# Nanobody mutations against a bacterial STAS domain-containing protein

The nanobody covers a mostly helical surface of a bacterial STAS domain-containing protein, where leucine, methionine, alanine and valine side chains lie among polar and charged residues.

Target sequence: MMERVPILKLGDILIISIQIDLDDQSVLSLQEDLAGRVVATGARGVIIDITAVEIIDSFIGRMLATIAAMCRLLDADTVVVGMRPAVAITLVELGLSLGGVRTALDLEKGVAALEHVRGRGATR

Starting nanobody (VHH): QLQLVESGGGLVQAGGSMRLSCAASGSIRSVVTGWHRQAPGKQRELVAAILGSKTFYDDSVKGRFTISRDNTKNTVYLQMNSLKVEDTAVYYCARVDPTELGEIYWGQGTQVTVSS

Predicted structure:
């Protein structure tokens, strides 16, 4: 088993940080761990921090899209933070729109984005 | 192109049992399969999900519903026991395929009606 990606919790939001040296088994383990934590904690949001990602390829892009779709299937919203301009351009060039995934500059803004959506949905 | 086909829905008396099936038309490596339901006038809600050997349930169905998978048939099941009138809804199967840009595939839905 490869090393597990840590999953941090801040209130009802889960936070993961992506490293560029993930392999297929590490990605599978992350997906399982994250799914389990989303359901077990009732997390309504997941922040994916890619600050450490300077260069993105199709593997990382597909991983991000898959995690976002998995979280959406489990009724959790996803925000990507720390996306560098060059990374954003490369995602567009690869055709990876990360459909339905919001982006934010940093963790603070990512939390705010998730709270805004939740606040509107919480009104009776 | 991947298609999901739900089956097994219908009319059942309260207290009864029913099994839903979700079969894929092609081979996929599914990351997670889930069942959602939408009752009349309500929002769609997650009922159950399965990822590998791990299963997850909404509190309203825990202990009554069981999700399982048969990888040789590429089919996921939802066994529903001790059915209640409030379980009446359209049930949707959904799967995530990591090889298709993390795309979610949704079924057409199958009606489950629980009569008192």
């Amino acid at each position: 088993m490869m090393e597990r990606v840590p999953i941090l919790k801040l209130g009802d939001i889960l936070i993961i940080s992506i490293q560029i040296d993930l392999d297929d088994q590490s990605v599978l383990s992350l997906q399982e761990d994250l799914a389990g934590r989303v359901v077990a904690t009732g997390a309504r949001g997941v922040i994916i921090d890619i600050t450490a990602v300077e260069i993105i390829d199709s593997f990382i892009g597909r991983m991000l899209a898959t995690i976002a779709a998995m979280c959406r299937l489990l009724d959790a919203d996803t925000v990507v933070v720390g996306m560098r301009p060059a990374v954003a351009i490369t995602l567009v060039e690869l055709g990876l729109s990360l459909g339905g995934v919001r982006t934010a500059l940093d963790l603070e803004k990512g939390v705010a984005a998730l709270e805004h959506v939740r606040g509107r949905g919480a009104t009776r | 192109q991947l298609q999901l086909v739900e089956s097994g829905g219908g009319l059942v008396q309260a207290g009864g049992s029913m099994r839903l099936s979700c079969a894929a038309s092609g081979s996929i490596r599914s990351v997670v399969t889930g069942w959602h339901r939408q009752a009349p006038g309500k929002q769609r809600e997650l009922v159950a999900a399965i990822l590998g050997s791990k299963t997850f349930y909404d509190d309203s169905v825990k202990g009554r519903f069981t999700i399982s998978r048969d990888n040789t048939k590429n089919t996921v099941y939802l066994q529903m026991n001790s059915l209640k009138v409030e379980d009446t809804a359209v049930y949707y199967c959904a799967r995530v395929d990591p090889t298709e840009l993390g795309e979610i595939y949704w079924g057409q839905g199958t009606q489950v009606t629980v009569s008192s």

Every verdict on binding comes from a prediction of the interface, and the structures too are computed, not measured. Numbering is sequential along each chain and follows no antibody scheme. Mutations are always in the binder, and each mutant is made from, and compared with, the current lead.

1. A94G removes a CDR3 methyl group that rests against target L73. Predicted binding is about the same, so the starting design remains the current lead. G94 only grazes L73 and the pose shifts, with binder V32 reaching target L74 and binder F56 leaving target A35 and G36. Gains and losses may cancel.

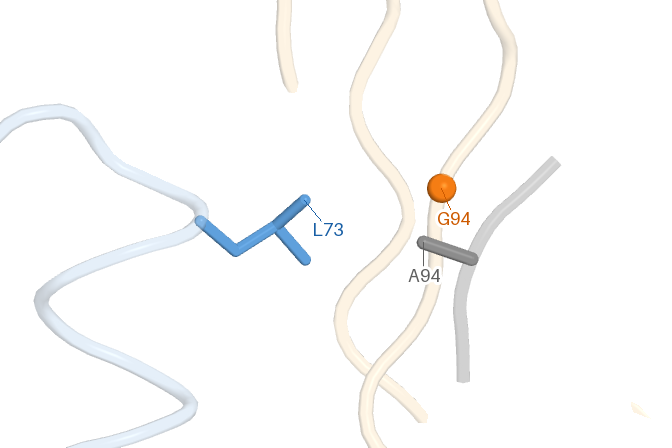
A94G beside target L73, with the old side chain in gray, the new one in orange and target residues in blue. Here and below, any dashes link polar atoms that lie close in one sampled model; the text goes by what most predictions agree on, which may be fewer bonds.

2. F56W enlarges a CDR2 ring lying on target A35, G36 and V39, while G102R replaces a CDR3 glycine that skims target A65, T66 and A69. The calculation disfavors the pair. In a shifted pose, W56 meets target A35 and M70, and R102 touches target G99 and makes a backbone hydrogen bond to target R72. Packing lost at binder L51, A94 and I104 may outweigh these contacts, though neither mutation can be blamed alone.

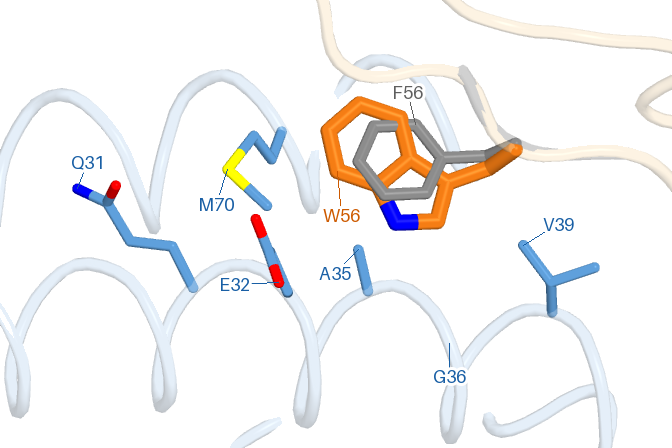
F56W near target A35, G36, V39 and M70, with the old binder laid onto the new pose.

3. V31L lengthens a CDR1 side chain in contact with target T66. The mutant is an equivalent predicted binder and is not kept. L31 adds target Q31, a polar neighbor that may offer a leucine little.

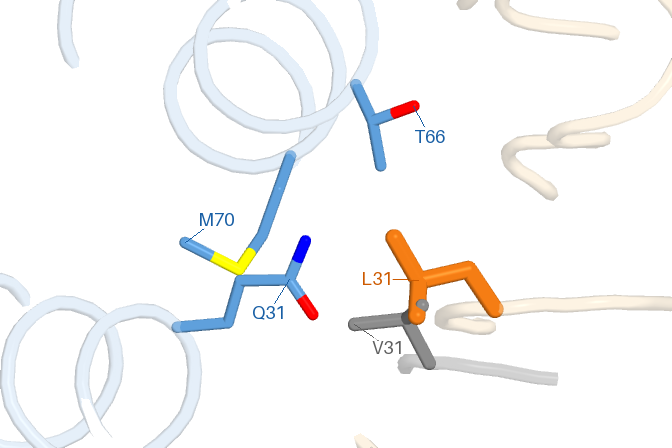
V31L with target Q31, T66 and M70.

4. V32M changes a CDR1 residue seated on target M70 and L73. It is predicted to stabilize the complex, and the mutant becomes the current lead. M32 keeps both contacts and extends to target L74, suggesting that its flexible chain fills this hydrophobic patch better. In CDR3, L101 gains target R62, G102 forms a backbone hydrogen bond to target R72, and P98 loosens from target T66.

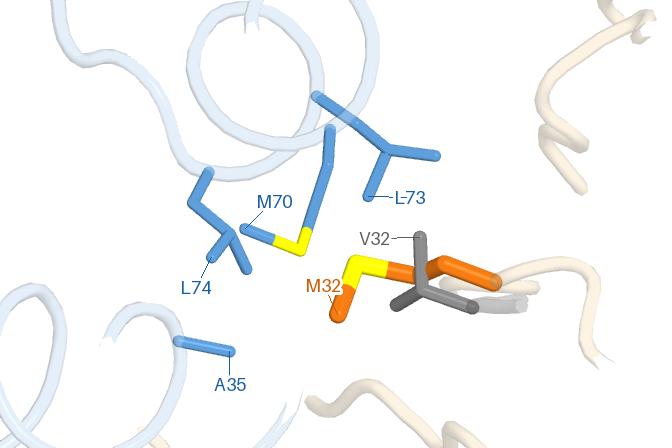
V32M with target M70, L73 and L74.

5. S53E puts a charge at a CDR2 position with no lasting target contact. The prediction hardly moves, and serine stays. E53 finds no steady partner either, which probably explains the indifference.

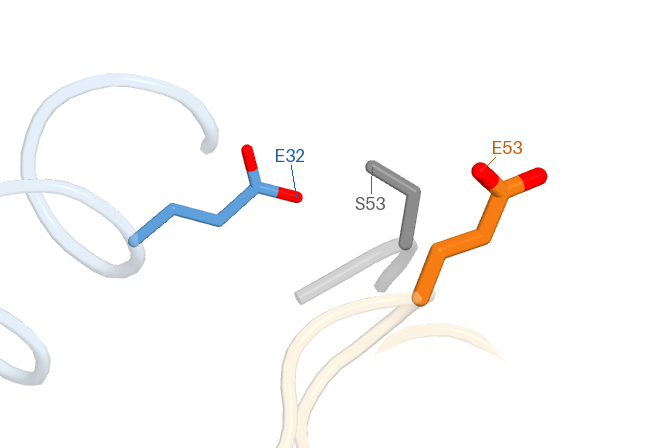
S53E with target E32.

6. G102P and I104V alter CDR3, where G102 has its backbone bond to target R72 and I104 lies against target R72 and L73. This is a better predicted binder, and both mutations carry forward. P102 sits on target A65 and T66, and V104 on target A69 and L73. Binder V96 gains target M70, while a backbone hydrogen bond from binder E100 replaces L101's contact with target R62. Proline may steady the loop and valine may let it settle closer, but their contributions are not separated.

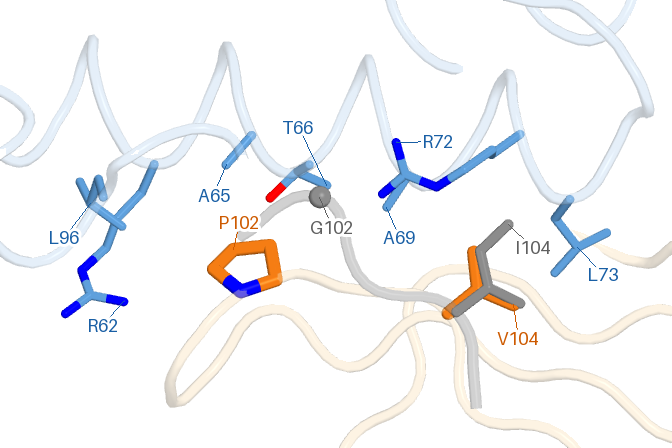
G102P and I104V with target A65, T66, A69, R72 and L73, the old binder laid onto the new pose.

7. G34P in CDR1 and Y57F in CDR2 replace residues that only brush target L73 and V39, respectively. Together they are predicted to destabilize the complex greatly. F57 remains peripheral, but P34 presses on target L73, binder H36 and A94 lose their packing there, and binder L46 loses its backbone hydrogen bond to target D75. Crowding by proline is plausible, though it is not tested alone.

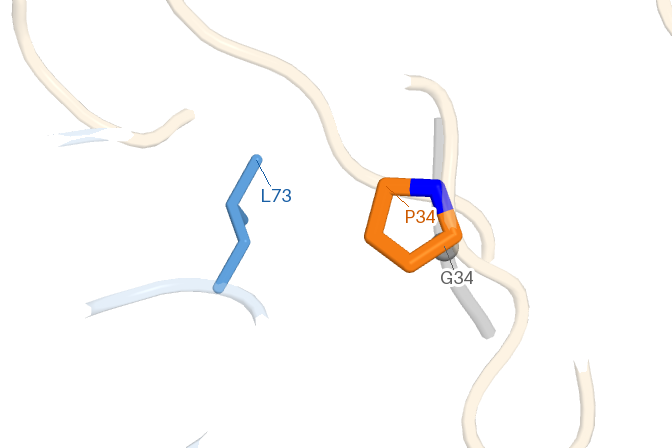
G34P with target L73.

8. F56I removes the aromatic ring spanning target A35, G36 and V39. The result is a poorer predicted binder. I56 retains A35 and V39 but misses G36. Glycine leaves a shallow spot on a helix, which a flat ring probably covers better than a branched chain.

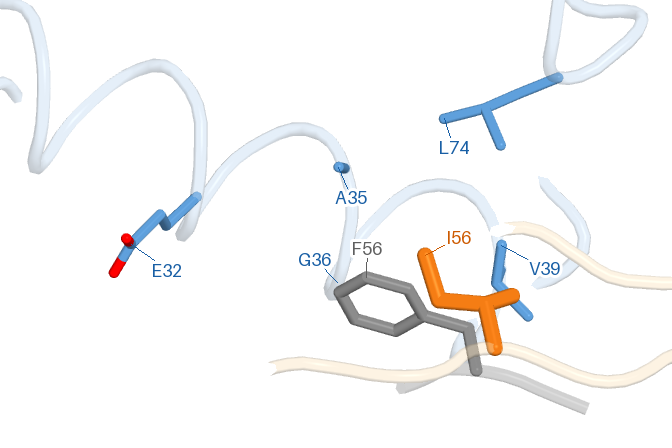
F56I with target A35, G36 and V39.

9. M32Y introduces a phenol ring where methionine contacts target L73 and L74. It is strongly disfavored by the calculation. Y32 still touches both leucines, but framework H36 loses its hydrogen bonds to the target's L73 backbone and D75, and framework L46 loses its bond to D75. The rigid bulk may hold the framework away from the end of the helix.

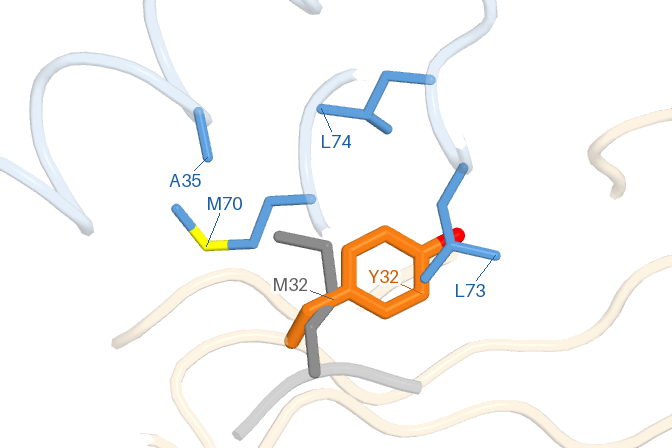
M32Y with target M70, L73 and L74.

10. P98S replaces a CDR3 proline in faint contact with target R62 and T66. The calculation has no clear preference, so the current lead stands. S98 makes no consistent contact, suggesting that the proline ring contributes little here.

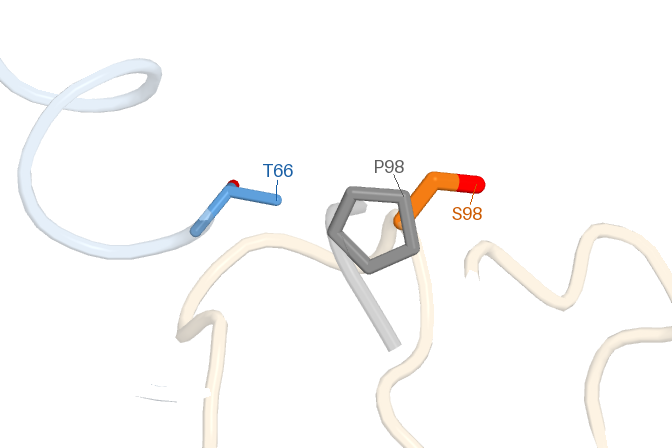
P98S with target T66.

11. G34N adds an amide side chain where glycine just reaches target L73. This is predicted to destabilize the complex. N34 leans on L73, but binder H36 and L46 lose their hydrogen bonds to target D75, and L46 leaves target L74. As with proline, a side chain here seems to disturb the neighboring framework contacts.

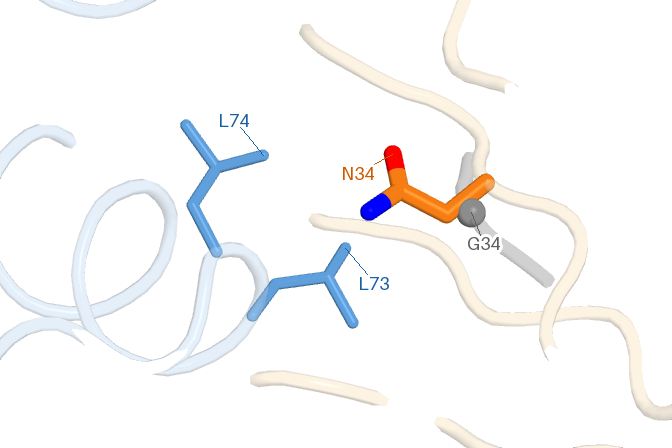
G34N with target L73 and L74.

12. A94W and R95Y place aromatics at the base of CDR3, where A94 rests on target L73 and R95 scarcely meets it. The mutant is a far poorer predicted binder. Its placement on the target is too uncertain for contacts to explain the result. Tryptophan may not fit the alanine's space, but either mutation could be responsible.

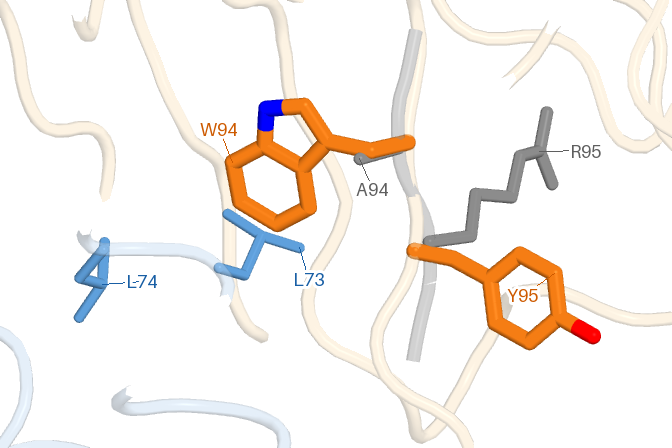
A94W and R95Y near target L73 and L74, with the mutant laid onto the earlier design's pose.

13. F56T shrinks the residue covering target A35, G36 and V39, and P102F enlarges the one on target A65 and T66. The combination is disfavored by the calculation. T56 keeps only V39. F102 adds target R62 and L96, but binder E100 loses its backbone bond to R62. The loss at position 56 echoes F56I, although removing the proline may also matter.

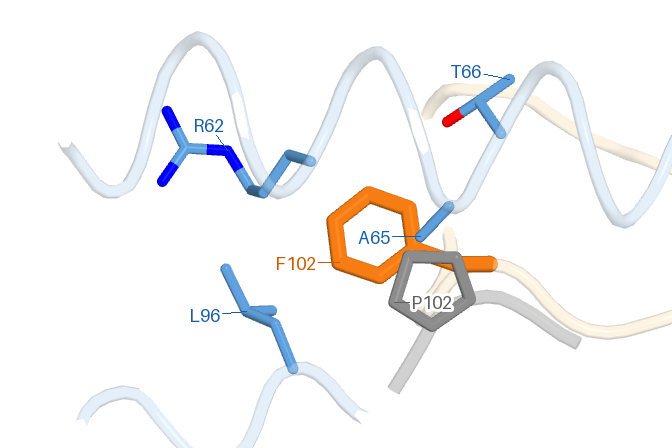
P102F with target R62, A65, T66 and L96.

14. P98F puts a large ring where proline lightly touches target R62 and T66. Predicted stability is essentially unchanged, and the mutation is dropped. F98 lies against R62, while binder H36 loses its bond to target D75. Added bulk alone appears insufficient here.

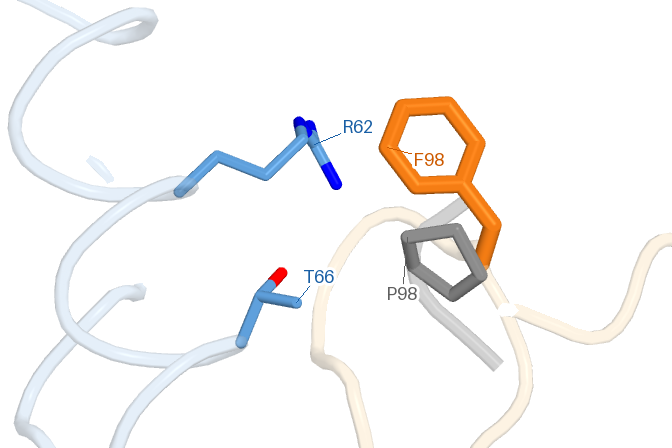
P98F with target R62 and T66.

15. K54Y replaces a CDR2 lysine lying alongside target E32. A poorer predicted binder results. Y54 contacts target G36 instead, binder L51 leaves target Q31, and binder H36 loses its packing with target L73 and its bond to D75. A positive charge near the glutamate may help position CDR2.

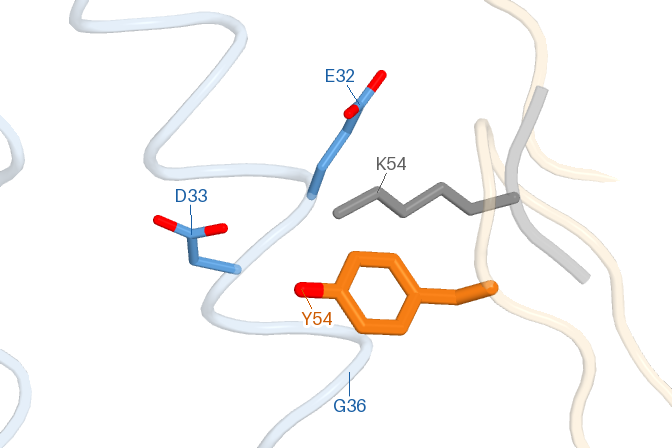
K54Y with target E32, D33 and G36.

16. P98I substitutes a branched aliphatic residue for the proline at the fringe of target R62 and T66. The calculation favors this mutant, which becomes the current lead. I98 nestles against T66 and makes a backbone hydrogen bond to R62, a combination that neither serine nor phenylalanine achieves. That apparently outweighs losing the bond between binder H36 and target D75.

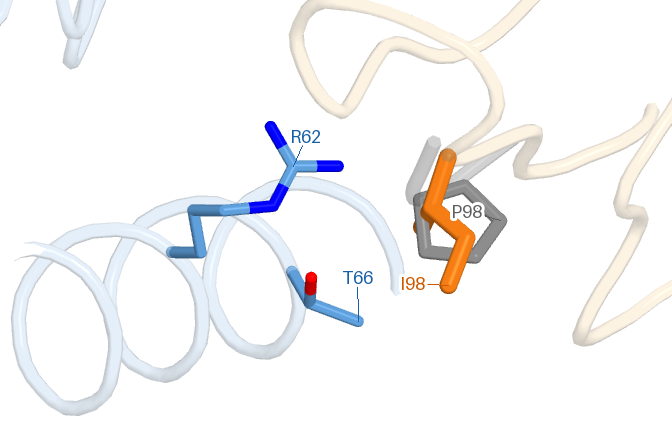
P98I with target R62 and T66.

The best design overall is mutant 16, which carries V32M, P98I, G102P and I104V. It is a far better predicted binder than the start, and its interface is modelled with confidence.

Final sequence: QLQLVESGGGLVQAGGSMRLSCAASGSIRSVMTGWHRQAPGKQRELVAAILGSKTFYDDSVKGRFTISRDNTKNTVYLQMNSLKVEDTAVYYCARVDITELPEVYWGQGTQVTVSS

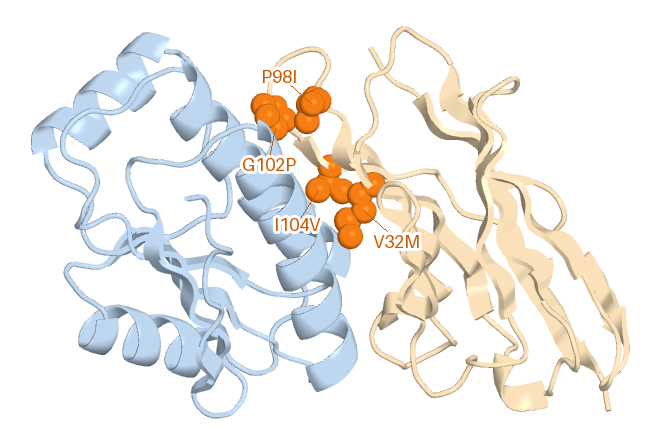
The final complex, with the target in pale blue, the binder in pale orange and side chains that differ from the start as orange spheres.

The predictions favor a binder that surrounds target M70, L73 and L74 with modest hydrophobic side chains: a flexible methionine at 32, supported by L46, A94, V96 and V104. They also favor keeping the hydrogen bond from binder H36 to the target's L73 backbone and the backbone bond between binder L46 and target D75. The bond from H36 to D75 appears dispensable.

Toward target R62, A65 and T66, the preferred CDR3 has isoleucine at 98 and proline at 102, the latter introduced together with V104. In CDR2, the predictions favor phenylalanine at 56 over target A35, G36 and V39, and lysine at 54 beside target E32. They argue against replacing binder G34, putting a bulky ring at 32, installing aromatics at 94 and 95 together, or shrinking F56. A new local contact seems worth little when it unseats the framework from target L73 to D75.